Designing a minibinder for a YncE family protein

How can one small protein satisfy a surface that is partly oily and partly charged? The site on this target, a YncE family protein from an unclassified Cryobacterium, mixes beta strands rich in nonpolar side chains with loops carrying charges of both signs. A binder has to cover the first without stranding polar groups or pressing like charges together.

The target sequence, which may be one domain of the protein: MTGTVWVANEDGASLTAIDAASNKVATTLTGLKSPHNVQATADGESVWAVSGSTSMAIKLDASTLAVTGMVATGAMPAHVVVTPDLTTSYTTNNADDTVTAVNASTMQSVATIPVGTGPHGLRPSPDGKWIYVANIGGTILGVVDTATNSQVAEIEVGAAPAQVAFSPDGRFGYAALSGENAVAKVDVATRKLIGKTAVGSRPIQTFVSPDNKYLLLSTRAPTTNHAQQSRS

The starting binder, 79 residues long: GVEVWIFFFKDANGEDMVLFIIVDENGKAYLPPIPLDDLDDDDDDDDDDFFEVPIDVPYKDKDGESTFTVTVSVIRLSQ

Predicted complex (target, then binder):
């Protein structure tokens, strides 16, 4: 199964589709204002994007690139995800401290969910029951119940959580703590912090490999010592 | 700043692959995908579950070809 990777080009007002196996650009869709984050659905048929400047979540047909729906979010949407069953999208509204839930077939907002301060990253659990929300302005992960579209718990994890990832079996969550250079491990069943592992850089994003062998963390700050001589 | 975007996929033989995309204010660098298990080729680190993967990113400036390095932190997960 060959995947397509979608990339949001915020300053270029475009989305780029890349054939991951060949590492070649397949298409570029222009004319989308300030796309900040993008996600393709698991069936490969739709693409969701958020626009920070317009406060919109946008759904596109992945093959025709036509906009098939638009829905207002809260202020400064940061990330968008879609549940594994493809029924619902969730968008973090960084400036409003909420998450917007959208029915993916009707493109209507179905909830505005209060969460913690400055929500940034979010991910659905593999079984689709939970959305974990990384509240980068504070110290908690918010736990949203997808059946009720309400926050049902907060998990204290540490400073400035930027993103969260689940183990493939759904037993564990991993939060990148950009405020303390660590990753927090959470037990999903008990909703408790298990522990933290120090990492060498300010982690911003988290990913668990599909084989559950590796947790990957990426940072925003460069580690290079090369000087760039070109002009902007 | 520099962002590193990470994507997983399976190649034509069913092998798990990872793709890195490096993003800064000047553009994006699309790096060749590598096998996921090739991340963990540190011969001397069987005692430690944490390691770092340096990624050399080529770029071109007015003086020709150059590189800069970004780092991905990796934790080996227990089964």
């Amino acid at each position: 199964m060959t995947g397509t990777v979608w990339v949001a080009n915020e300053d270029g007002a475009s989305l780029t589709a890349i054939d991951a196996a060949s590492n070649k650009v397949a298409t570029t869709l222009t004319g989308l204002k300030s796309p900040h984050n993008v996600q393709a659905t698991a069936d490969g048929e739709s693409v969701w994007a958020v626009s920070g400047s317009t406060s919109m979540a946008i759904k596109l047909d992945a093959s025709t690139l036509a906009v098939t729906g638009m829905v207002a979010t809260g202020a400064m949407p940061a990330h968008v995800v879609v549940t594994p069953d493809l029924t619902t999208s969730y968008t973090t509204n960084n400036a409003d401290d909420t998450v917007t839930a959208v029915n993916a077939s009707t493109m209507q907002s179905v909830a505005t969910i209060p969460v913690g301060t400055g929500p940034h990253g979010l991910r659905p659990s593999p079984d689709g029951k939970w959305i974990y929300v990384a509240n980068i302005g504070g110290t908690i992960l918010g736990v949203v119940d997808t059946a009720t579209n309400s926050q049902v718990a907060e998990i204290e994890v540490g400073a400035a959580p930027a993103q969260v990832a689940f183990s493939p079996d759904g037993r564990f969550g991993y939060a990148a703590l950009s405020g303390e250079n660590a990753v927090a491990k959470v037990d999903v069943a008990t909703r408790k912090l298990i522990g933290k592992t120090a990492v060498g850089s300010r982690p911003i994003q988290t990913f668990v490999s599909p084989d559950n062998k590796y947790l990957l963390l990426s940072t925003r700050a460069p580690t290079t010592n090369h000087a760039q001589q070109s002009r902007s | 700043g520099v962002e590193v975007w990470i994507f997983f996929f399976k190649d034509a033989n069913g092998e798990d692959m990872v793709l890195f995309i490096i993003v800064d204010e000047n553009g994006k660098a699309y790096l060749p995908p590598i096998p996921l298990d090739d991340l963990d080729d540190d011969d001397d680190d069987d005692d430690d579950d944490f390691f770092e993967v340096p990624i050399d990113v080529p770029y071109k400036d007015k003086d020709g070809e150059s590189t800069f390095t970004v780092t991905v932190s990796v934790i080996r997960l227990s089964q």

All structures and binding effects here are predictions from computer-generated interfaces, and none is measured. Edits are always to the binder, and the target's residues are labelled as such. Each trial is compared with the parent sequence, the best design so far, and its edits carry forward only if it improves on that parent.

Trial 1. Do G1F and F50M strengthen binding to the target? Result: No, predicted binding stays about the same. G1, at the binder's tip, has no stable partner, whereas F1 lies against target R220, A221 and P222 and makes a backbone hydrogen bond to target T223. In the fourth strand, F50 rests on target V199, but M50 only grazes target A198. A gain at the tip may offset the loss of the ring, or neither may matter much.

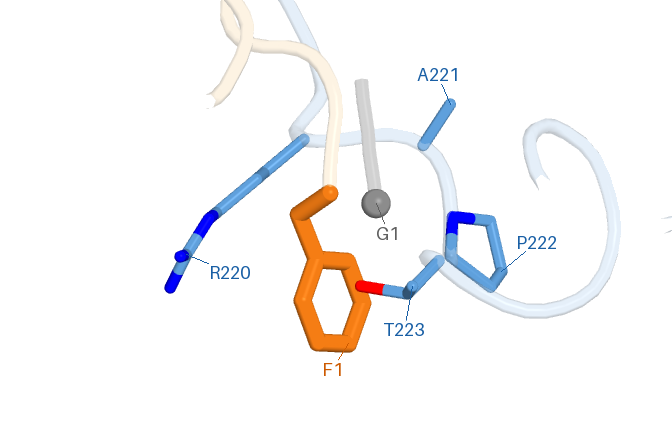
G1F beside target R220, A221, P222 and T223, with the old side chain gray, the new one orange and the target's residues blue. The close-ups each come from a single predicted structure, whose polar contacts are dashed; the discussion ignores those that don't recur across predictions.

Trial 2. Does the variant with D61L and D63E enhance binding? Result: No, it reduces predicted binding. Both positions sit in a binder loop with no lasting hold on the target before or after, so the contacts do not explain the loss. Aspartate often stabilizes turns, and an effect on the binder's own shape is possible.

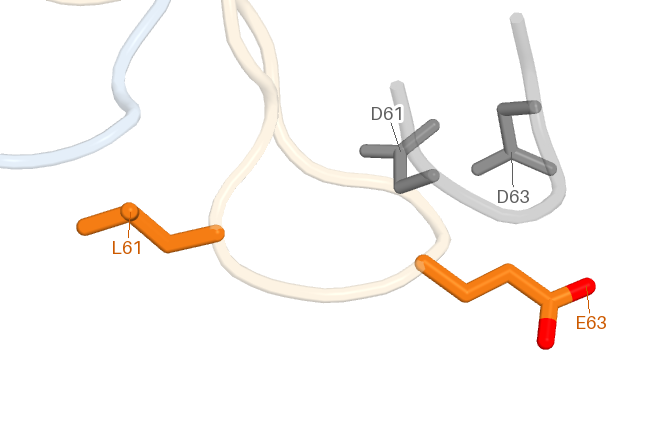
D61L and D63E, with the old binder laid onto the new pose and no target residue near enough to draw.

Trial 3. What is the likely effect of D37L with D63Y? Result: Likely a loss in binding. The binder's loop residue D37 forms a salt bridge with target K213 while lying close to the like-charged target D211. Leucine removes both attraction and repulsion and finds nothing to pack against, and neighbouring L36 loses touch with target Y214. Position 63 stays clear of the target. This charged corner may suit a polar residue, though either edit could be responsible.

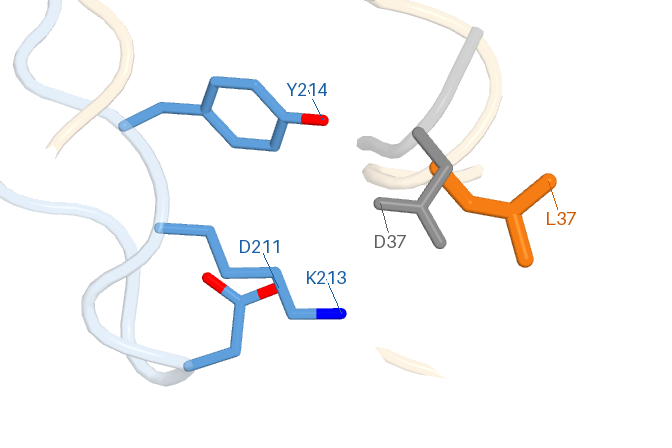
D37L near target D211, K213 and Y214.

Trial 4. How do D40Y and Q79R affect binding? Result: Negative, by prediction. The variant has no reliably modelled placement, so its contacts are unknown. In the parent sequence, loop residue D40 touches and hydrogen-bonds to target Y214, and terminal Q79 brushes target D211 and N212. A bulky ring may be a poor substitute for the small carboxylate, but the edits are not separated.

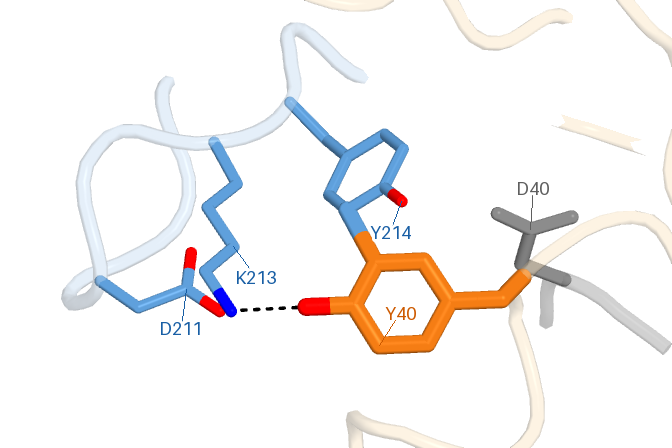
D40Y near target D211, K213 and Y214.

Trial 5. Is the variant with K28T and L77Y better, worse or a tie? Result: Worse, by a large predicted margin, and its position on the target is uncertain. K28, in the binder's third strand, touches target V7 and hydrogen-bonds to target N9. L77, just past the fifth strand, nestles among target Y174 and residues N212 to L215. Tyrosine may be too large or polar for that niche, although shortening K28 could also contribute.

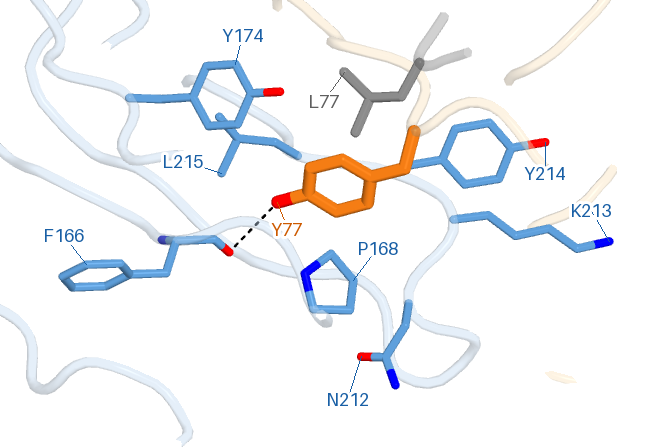
L77Y among target Y174, N212, K213, Y214 and L215.

Trial 6. Do V18L and R76M strengthen binding? Result: No, binding is expected to weaken, and no dependable arrangement of the complex emerges. In the parent sequence, V18 in the second strand has no regular target partner, while R76 in the fifth lies on target Y214. Methionine keeps a long side chain but drops the positive charge, which may matter beside an aromatic ring or within this very acidic binder. V18L could instead disturb the fold.

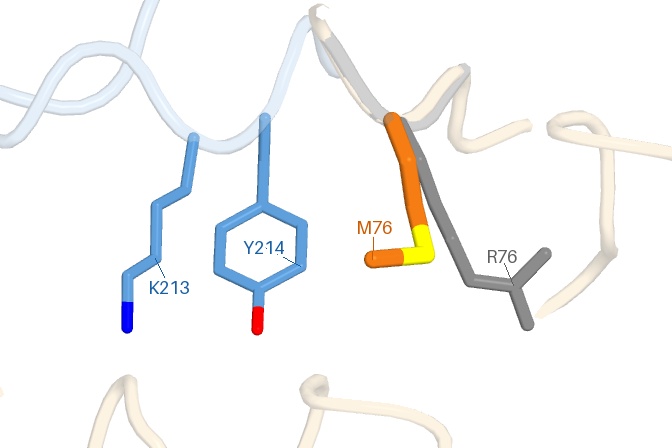
R76M beside target K213 and Y214.

Trial 7. Does the variant with V4Y and K62R enhance binding? Result: No, computed binding falls. V4, in the binder's first strand, touches target S218 and makes a backbone hydrogen bond to it. Y4 keeps these interactions and adds packing on target L217 and a hydrogen bond to its backbone. However, the binder shifts, and its F9 leaves target A20 and A21. Loop position 62 engages nothing in either form. The larger ring may win local contacts at the expense of the overall fit.

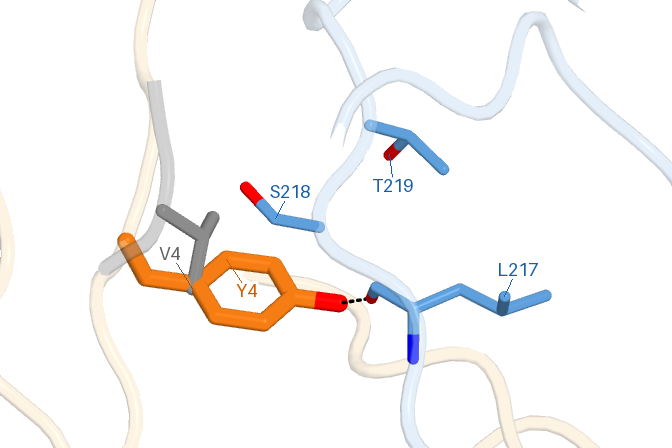
V4Y beside target L217, S218 and T219.

Trial 8. What is the likely effect of I21V with A29P? Result: Likely a gain in binding, and this variant becomes the parent sequence. In the binder's third strand, A29 has no stable partner, whereas P29 packs against target I18. In the second, I21 grazes target V5, V7 and I18, and V21 grazes only V5 and V7. Binder V2 gains a backbone hydrogen bond with target A221, while K28 loses its contacts and D37 its salt bridge, so those appear dispensable. Proline's nonpolar ring may suit this oily patch, perhaps with room provided by the smaller valine.

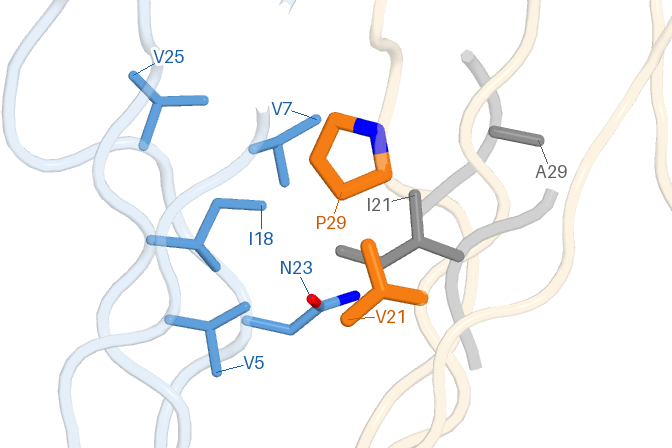
I21V and A29P near target V5, V7 and I18.

Trial 9. How do L36W, D37L and K62L affect binding? Result: Negative, with a large predicted drop and no trustworthy placement. All are binder loop positions. In the parent sequence, L36 fits against target S209 and Y214, D37 lies near target D211, and K62 is away from the interface. Tryptophan may overfill the space at 36. D37L again appears in a losing variant, but is never tested alone.

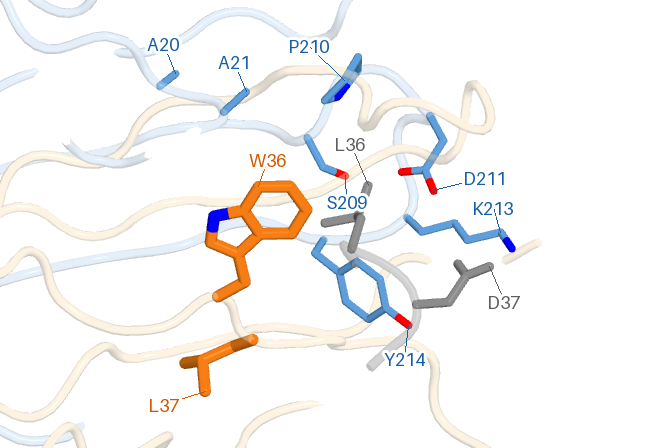
L36W and D37L, laid onto the earlier design's pose, near target S209, P210, D211, K213 and Y214.

Trial 10. Is the variant with V2R, E3Q and D63N better, worse or a tie? Result: Worse, in the prediction. In the binder's first strand, V2 shares a backbone hydrogen bond with target A221, but R2 only skims target T219 to A221. Q3 still touches target R220 but lacks the salt bridge of E3, and position 63 remains uninvolved. Binder D37 regains its salt bridge to target K213 without rescuing the variant. Losing the backbone bond and adding positive charge near an arginine are plausible costs.

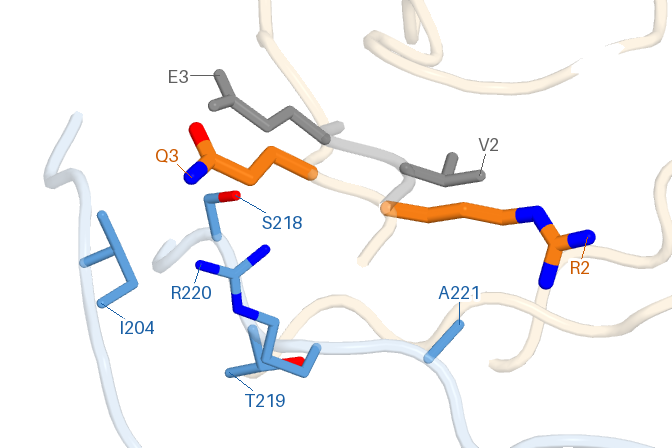
E3Q and V2R near target S218, T219, R220 and A221.

Trial 11. Do L19H and F68Q strengthen binding? Result: No, modelled binding is about unchanged. In the binder's second strand, L19 rests on target A20, and H19 trades that for a hydrogen bond to target N23. Position 68, in the fifth strand, has no consistent contact either way. Binder W5 and F7 also pick up contacts with the target's tail around A227. Position 19 seems to tolerate a polar side chain that finds a partner.

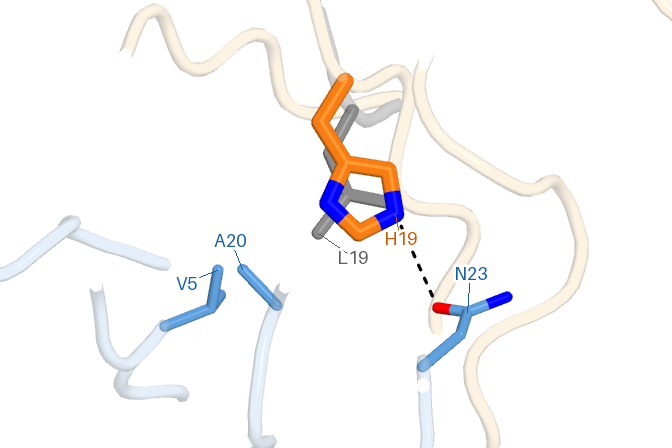
L19H near target V5, A20 and N23.

Trial 12. Does the variant with F8M and E25M enhance binding? Result: No, it lowers expected binding. F8, in the binder's first strand, spreads across target F207, V208, S209, P210 and L216. M8 misses target V208 and L216, and binder F20 also loses that leucine. In a loop, E25 skims target D11 and H226, while M25 has no settled partner. A flat ring probably fills the surface at position 8 better than a flexible chain, though E25M may share the blame.

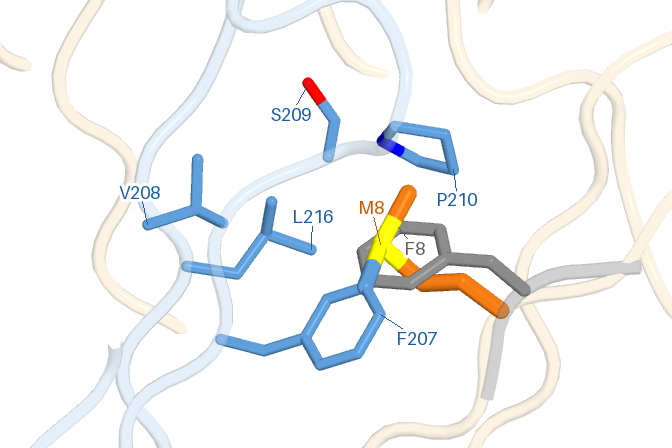
F8M against target F207, V208, S209, P210 and L216.

Trial 13. What is the likely effect of P32Q with I75L? Result: Likely a gain in binding, and both edits join the parent sequence. In the binder's fifth strand, L75 packs on target T197 and L215 and pairs with the L215 backbone, just as I75 does. In the third, Q32 gives up the faint contact of P32 with target N23. The binder shifts: its W5 moves from target Q205 to target V7, A8 and V38, and its V2 and V4 lose backbone hydrogen bonds. Contacts at the edited positions do not explain the gain.

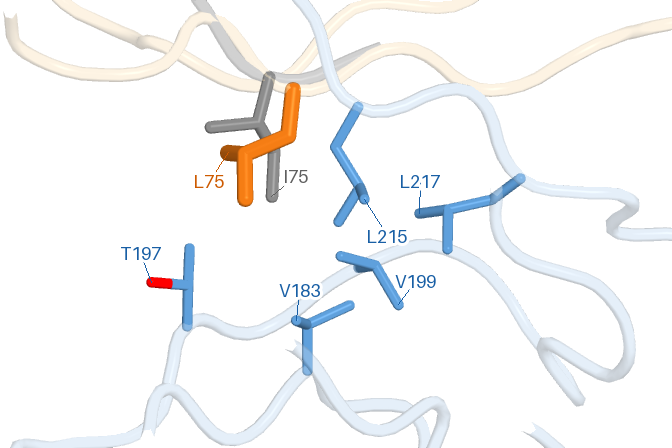
I75L among target T197, V199, L215 and L217.

Trial 14. How do E3I, D16L and R76K affect binding? Result: Positive, by prediction, making this the new parent sequence. E3 by now only brushes target A8, so I3 sacrifices no salt bridge and packs on target S218. In the second strand, D16 sits near the like-charged target D211, whereas L16 packs against target P210 and D211. K76 keeps both the charge of R76 and its contact with target Y214. The binder shifts again, bringing its W5 onto target F207. Replacing repulsion with packing is a plausible benefit, but no single edit can be credited.

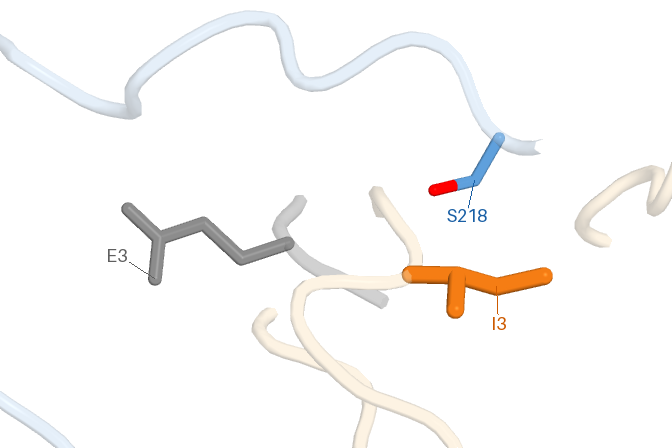
E3I beside target S218, with the old binder laid onto the new pose.

Trial 15. Is the variant with L31A, D48G and E52D better, worse or a tie? Result: Worse, as computed. L31, in the binder's third strand, covers target V5, I18, A20 and N23, while A31 retains only the backbone hydrogen bond to N23. Loop position 48 has no fixed partner either way, and D52 in the fourth strand loses the light touch of E52 on target S201. The binder moves, taking its I3 off target S218 and its W5 off target F207. Uncovering the patch under L31 is the most evident candidate for the loss.

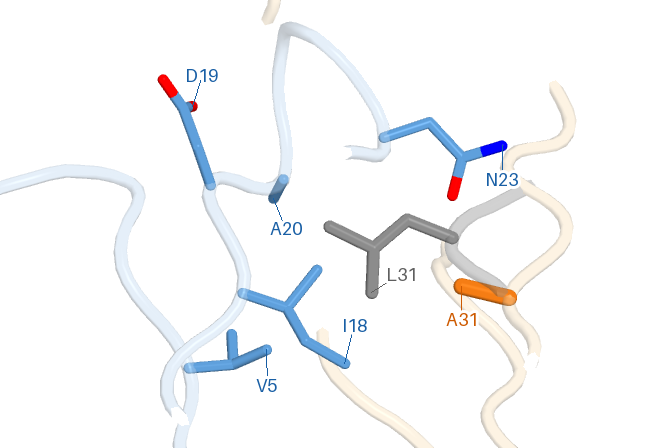
L31A near target V5, I18, A20 and N23.

Trial 16. Do P29L and L77G strengthen binding? Result: No, predicted binding gets much weaker. Binder G77 keeps the backbone hydrogen bond with target K213 but loses all the packing of L77 on target Y174, K213, Y214 and L215. L29 lies on target V7 and T16, where P29 lies on target I18. The binder also shifts, and its I3 and W5 again leave their partners. Backbone pairing alone seems insufficient at 77, although removing the proline may add to the damage.

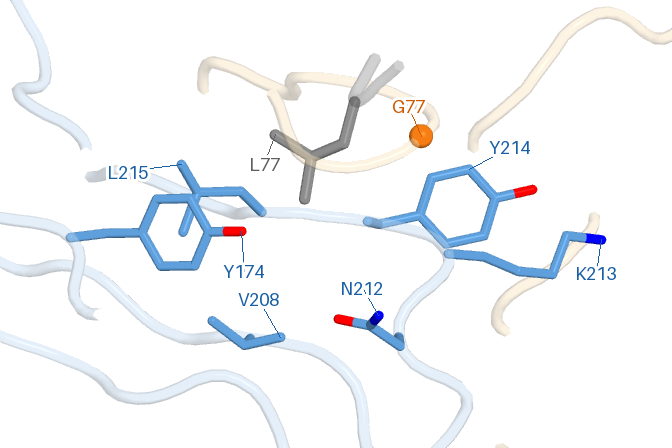
L77G among target Y174, K213, Y214 and L215.

Trial 17. Does the variant with L19I, E52N and L77Q enhance binding? Result: No, it reduces modelled binding. Binder I19 touches target M1 as L19 does, and N52 loses the faint contact with target S201. Q77 keeps the backbone bond and most neighbours of L77, adds target N212 and hydrogen-bonds to target Y174, but no longer packs on target L215. With tyrosine, glycine and glutamine all appearing in losing variants, this niche seems to prefer leucine's size and nonpolar character, though each comes with other edits.

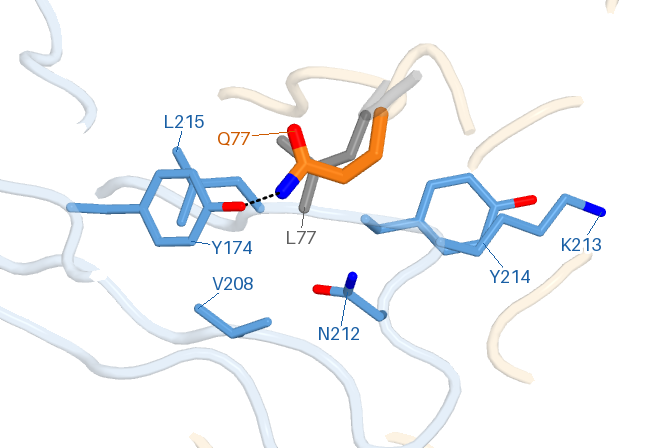
L77Q among target Y174, N212, K213, Y214 and L215.

The best design overall comes from trial 14 and carries E3I, D16L, I21V, A29P, P32Q, I75L and R76K. Its interface is modelled with confidence, and its predicted binding is far better than that of the starting binder.

Its sequence: GVIVWIFFFKDANGELMVLFVIVDENGKPYLQPIPLDDLDDDDDDDDDDFFEVPIDVPYKDKDGESTFTVTVSVLKLSQ

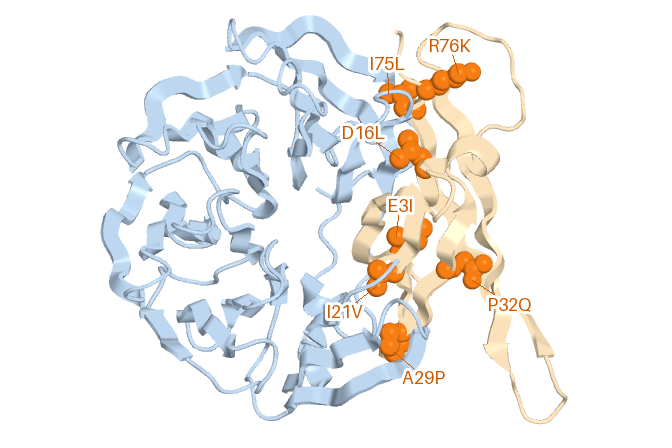
The whole final complex, with the target pale blue, the binder pale orange and the side chains that differ from the start as orange spheres.

What does this target want from a binder? The predictions favor a paired strand supported by well-fitted nonpolar side chains, though edits made in groups leave each preference an inference. Binder S73, L75 and L77 pair their backbones with target L217, L215 and K213, and leucine at 77 fills the niche beside target Y174. An aromatic F8, with W5 and I6, covers the surface around target F207 and L216. Leucine at 31 and proline at 29 cover the patch around target I18.

Around target Y214, the predictions favor leucine at binder position 36, small polar residues at 37 and 40, and a long, positively charged side chain at 76. They also lean toward nonpolar residues at 3 and 16, against target S218 and P210. They disfavor shrinking L31 or L77, removing the ring of F8, making 77 polar, and putting bulky aromatics at 4, 36, 40 or 77. An extra contact is no guarantee of predicted gain, and even loop positions away from the target, such as D63, may not be free to change.